# Fitting a helical minibinder to a phosphate-binding protein

How do you grip a helix whose surface mixes greasy side chains with positive charges? A binder has to shield the nonpolar groups from water while leaving each charge solvated or paired. That is the problem at this site on a phosphate ABC transporter substrate-binding protein from Burkholderiales.

Target sequence: MKLFSKTLVGLAIFAGTQLAYAEHVIVVSAKSAVATLSKDQIADIYLGNSKEFPGGGQALPLLISSGAVRTEFFEKVLGKNEAQAKAIWSRLVFSGKGSAPREVGDSAEILKLIAANPNCIGIMEKSAVNASVKVVYTAH

Starting binder: SLSDEEKKEILKEALMILYKKYKTLYDILLKYIRKNEKKIGKENAKKYMDIVEAILFDALMKEKKELEEAV

All structures and outcomes here are computed predictions, with no bench measurement behind them. The binder has 71 residues, and every residue numbered 83 or higher belongs to the target. Each candidate is made from, and compared with, the incumbent, meaning the best design so far.

## The two helices facing target F94 and K86

The first candidate is Y19A/Y26W, on binder helix 1, where Y19 grazes target F94 and Y26 rests against it. This variant's engagement with the target likely fades sharply. No reliable pose emerges, so contacts cannot show whether the smaller residue at 19 or the larger ring at 26 is responsible.

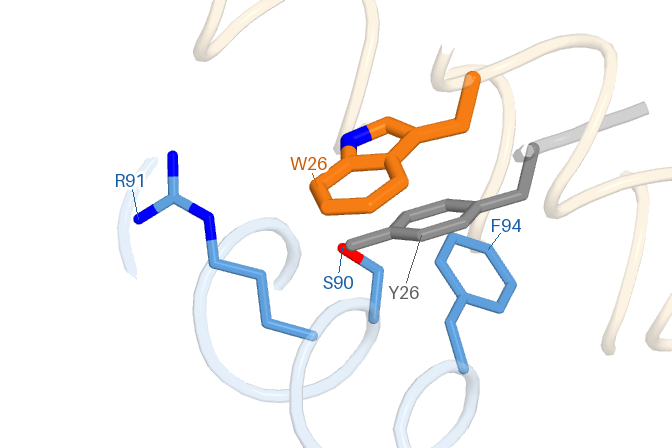
Y26W beside target S90, R91 and F94, with the old side chain gray, the new one orange and target residues blue. Only one of the repeated predictions is pictured each time, with dashes for its possible hydrogen bonds; the text goes by what most predictions agree on, which may be fewer bonds.

D50S/F57T/L60K alters helix 2. D50 forms a salt bridge with target R91, F57 nestles among K86, W89, S90 and A100, and L60 meets F94. Here's what the trio does to this binder: it greatly lowers predicted affinity. The binding geometry becomes uncertain, plausibly because a charge pair and much nonpolar surface disappear together.

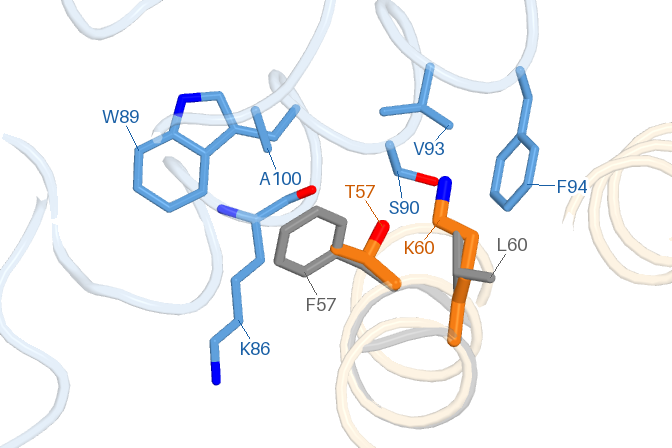
F57T and L60K laid onto the incumbent's pose, near target K86, W89, S90 and F94.

Y26K/D58E replaces a ring touching target F94 and lengthens the acid paired with K86. Against the target, this variant shows a large loss in computed affinity. It has no dependable placement. Since glutamate keeps the charge, I suspect the lysine beside F94, though neither substitution is tested alone.

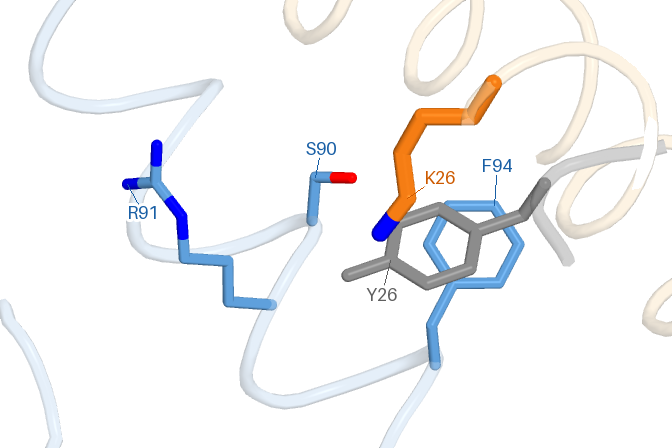
Y26K with target S90, R91 and F94.

D50W/A54L/F57Q changes the partner of target R91, a small residue skimming A83, K86 and A87, and the ring beside W89. Engagement likely weakens drastically. With no trustworthy pose, crowding at 54, the missing acid and the missing ring all remain possible causes.

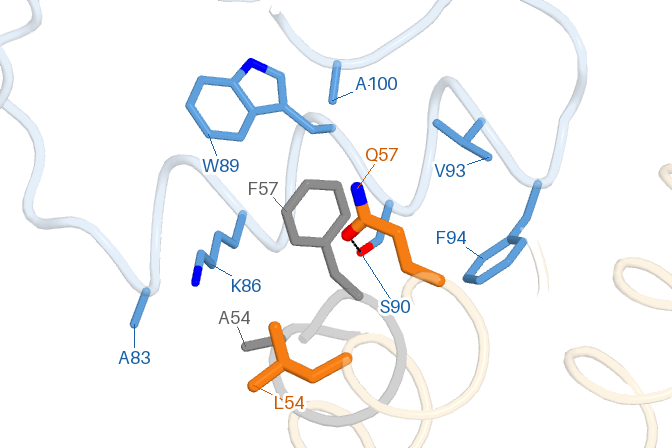
F57Q and A54L among target A83, K86, W89, S90 and A100.

Y19I/D58G/L60Q swaps two neighbours of target F94 and removes the side chain paired with K86. Together they cut expected affinity steeply, and the binder's position is unresolved. Glycine may loosen helix 2, and glutamine may cover F94 less well than leucine.

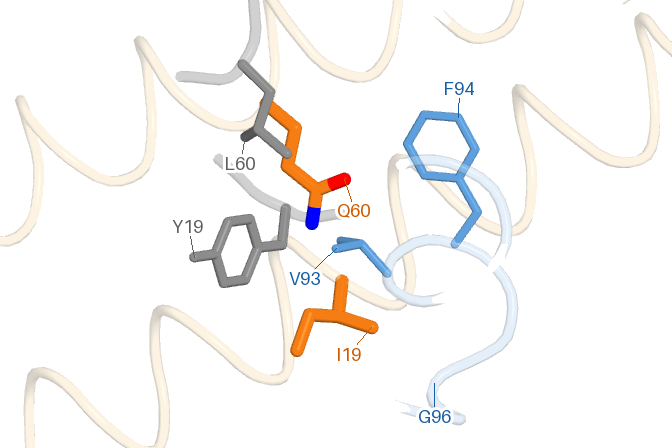
Y19I and L60Q near target V93, F94 and G96.

## The surface around target S90

E53D/F57T shortens two residues that meet target S90. E53 also lies against A87, bridges to R91 and has a backbone hydrogen bond with S90. The prediction is a large loss in affinity, without a convincing complex. Aspartate may lack the necessary reach, while threonine is smaller than phenylalanine and a poorer helix former.

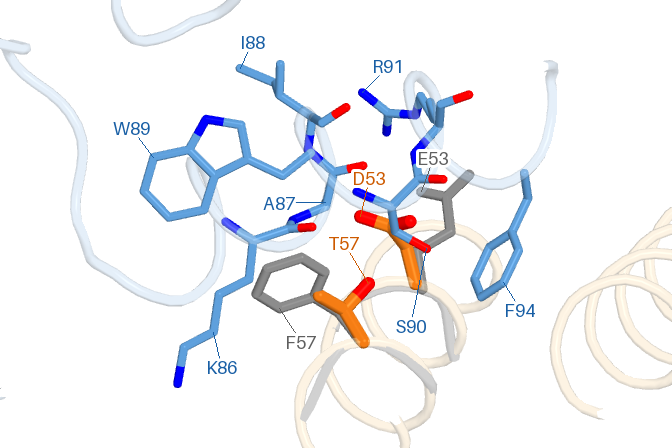
E53D and F57T laid onto the incumbent's pose, with target A87, W89, S90 and R91.

In K23M/Y26M, methionines replace a lysine hydrogen-bonded to the backbone of target F94 and a tyrosine lying against that residue. Engagement likely falls far below the incumbent's. No clear pose results, which hints that flexible hydrophobic chains are not enough here.

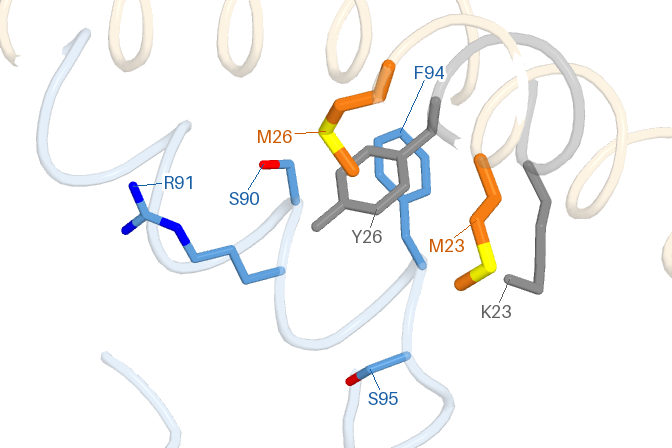
Y26M and K23M beside target S90, R91, F94 and S95.

K23D/F57E puts acids in place of that same hydrogen-bond donor and the ring between target K86 and W89. Here's the modelled effect: affinity drops heavily. The binder finds no settled position. Even with K86 nearby, a carboxylate probably pays too much to shed water against W89 and A100.

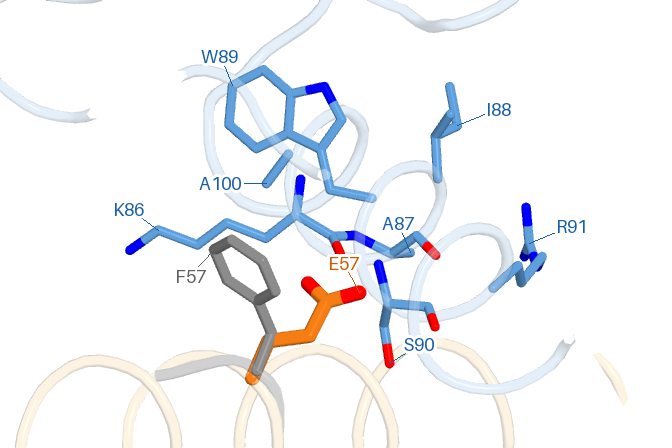
F57E laid onto the incumbent's pose, among target K86, W89, S90 and A100.

K23G/F57L/D58G strips the side chains that bond to target F94 and K86, and trades the ring beside W89 for leucine. This candidate registers a large predicted loss in affinity, with no reliable arrangement. Two new glycines could destabilize the helices, so it says little about leucine itself. The starting design is still the incumbent.

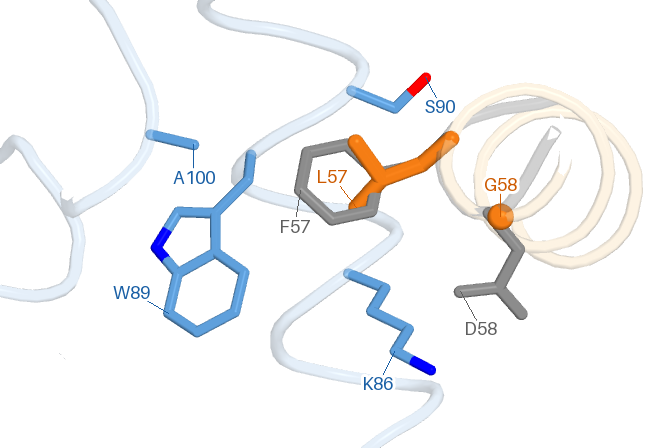
F57L and D58G laid onto the incumbent's pose, with target K86, W89, S90 and A100.

## The patch at target V93 and F94

Y19V/Y26F/D58E changes the tyrosine grazing target F94, the tyrosine resting on it and the acid paired with K86. Engagement likely intensifies, and this becomes the incumbent.

In a shifted pose, V19 brushes V93, F26 stays against F94 and E58 keeps the salt bridge. Binder E53 and L56 now reach F94, and E53 adds a hydrogen bond to S90. The Y22 contact with F94, the K23 hydrogen bond and the D50 bridge to R91 are lost. A phenyl ring apparently suffices at 26, but the gain belongs to the whole set. D58E is evidently tolerable, which deepens the suspicion of Y26K earlier.

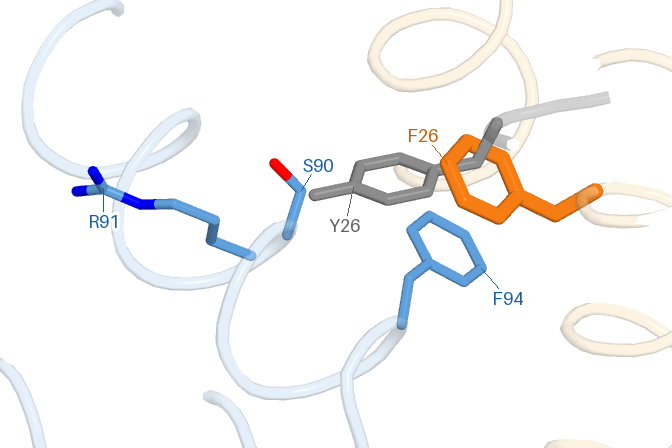
Y26F beside target S90, R91 and F94.

D50E/L60Y enlarges two residues: D50 now has no stable partner, and L60 only skims target V93. The pair raises predicted affinity and is carried forward.

The pose moves again, with E50 against Q84 and Y60 across V93 and F94. Binder Y22 regains F94 and F26 extends to S90 and R91, while E53 gives up its added hydrogen bond and its packing against S90 and F94. Longer side chains may cover the ends of the site better, though their separate effects are unknown.

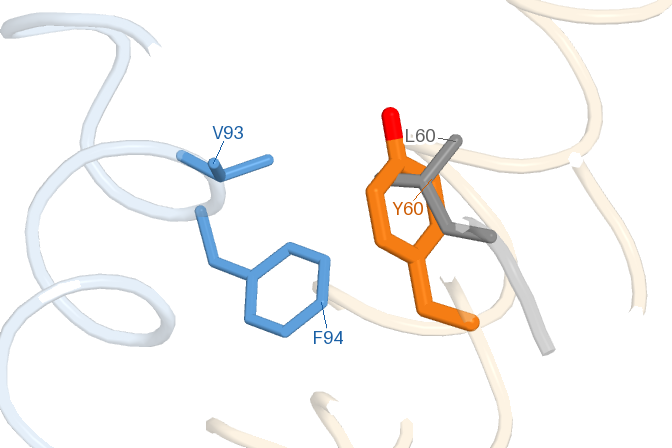
L60Y with target V93 and F94.

## Along the target helix, from Q84 to F94

E53A/L56Y/Y60V removes the acid bridging to target R91, enlarges a residue just reaching F94 and shrinks the one covering V93 and F94. Against the new incumbent, the computed result is a large loss in affinity. No credible pose remains. Losing the salt bridge or the ring could explain this, as could crowding at 56.

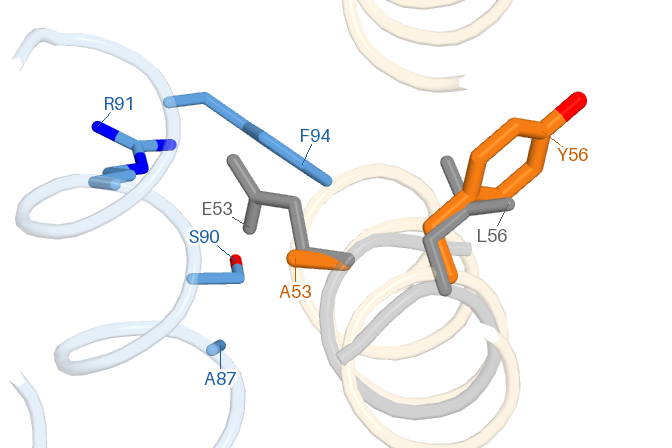
E53A and L56Y near target A87, S90, R91 and F94.

K23Y/E53S replaces a lysine now leaning on target F94 and the glutamate that meets A87, S90 and R91. Engagement likely fades a great deal. Here a pose survives: Y23 still touches F94, but S53 retains only A87, and binder F26 loses S90. The missing salt bridge and backbone hydrogen bond offer a plausible explanation, although Y23 may contribute.

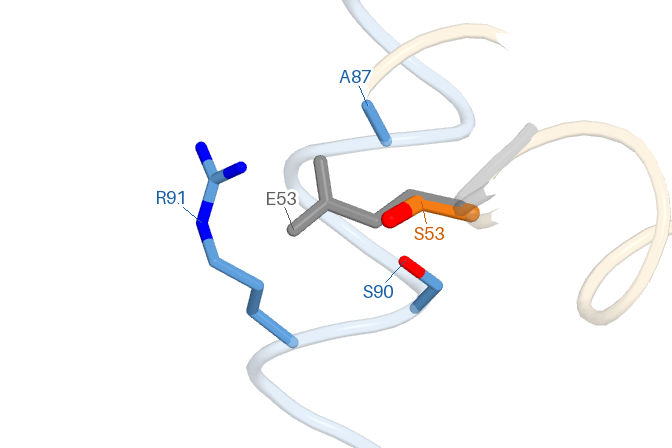
E53S with target A87, S90 and R91.

V19I/F57R modifies a light contact with target V93 and F94, along with the ring seated among K86, W89, S90 and A100. Here's what that does: it lowers expected affinity severely. The placement becomes uncertain, perhaps because arginine brings positive charge into a partly nonpolar spot beside K86.

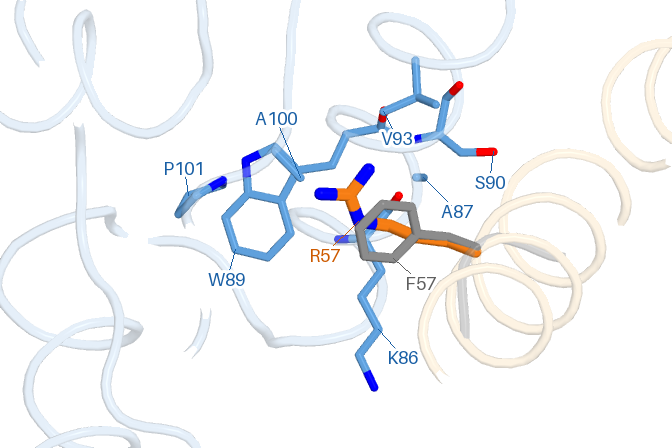
F57R laid onto the incumbent's pose, near target K86, W89, S90 and A100.

E50K/E53R/E58Q reverses the charges facing target Q84 and R91 and neutralizes the one paired with K86. The variant shows a large modelled loss in affinity. In a shifted pose, K50 and Q58 have no lasting partners, and R53 lies against S90 and F94. New contacts form around F94 and S95, but binder F26 loses S90 and R91, and A54 loses A83. The added packing seemingly cannot replace the acids that complemented this basic surface.

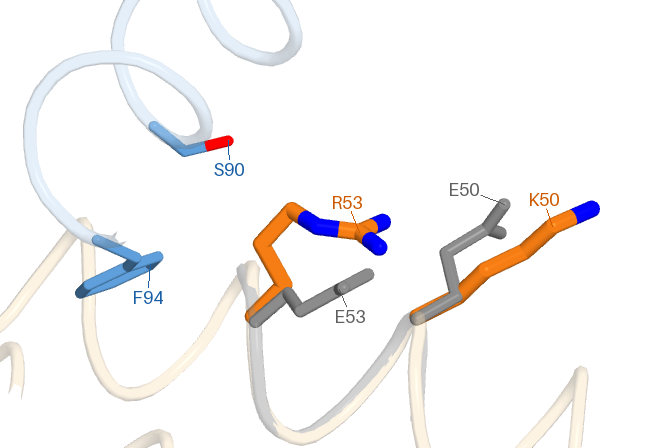
E53R and E50K near target S90 and F94, with the old binder laid onto the new pose.

V19H/I55S changes the valine brushing target V93 and F94, plus an isoleucine with no consistent target contact. Engagement likely strengthens, and both substitutions are kept. H19 hydrogen-bonds to the backbone of V93 and rests against F94, while S55 still has no steady partner. A small polar ring seems well suited to this edge, though an indirect effect of I55S cannot be excluded.

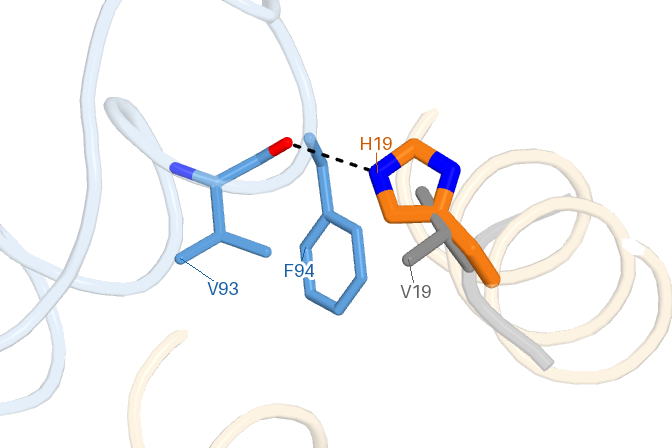
V19H beside target V93 and F94.

## What this target wants from a binder

The best design overall is that last candidate, which carries Y19H/Y26F/D50E/I55S/D58E/L60Y relative to the start. It is predicted to bind far better than the starting design, with a confidently modelled interface.

Final sequence: SLSDEEKKEILKEALMILHKKYKTLFDILLKYIRKNEKKIGKENAKKYMEIVEASLFEAYMKEKKELEEAV

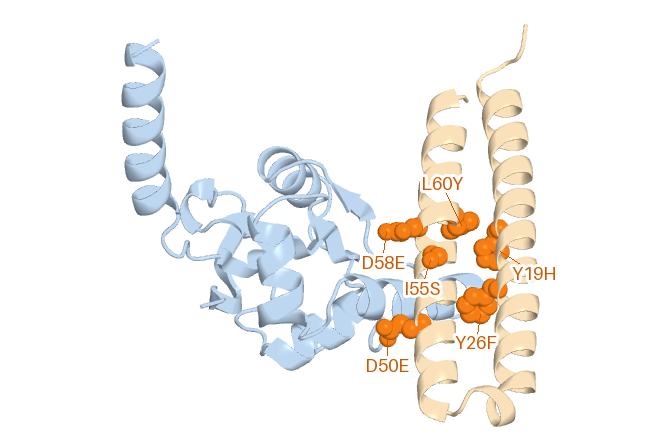
The final complex, with the target pale blue, the binder pale orange and side chains that differ from the start as orange spheres.

The predictions favor rings around target F94, supplied by binder H19, Y22, F26 and Y60, with histidine also bonding to the V93 backbone. They favor phenylalanine at 57, against target K86, W89, S90 and A100, and acids opposite the positive charges: E53 for R91 and E58 for K86. At the rim, small A54 fits against target A83, and E50 reaches Q84.

They disfavor replacing F57 or E53, removing the acid at 58, introducing glycine into the helices, and putting lysine, methionine or tryptophan at 26 or lysine, glutamine or valine at 60. Every candidate combines substitutions, so treat these as patterns across designs, with no single residue's contribution isolated.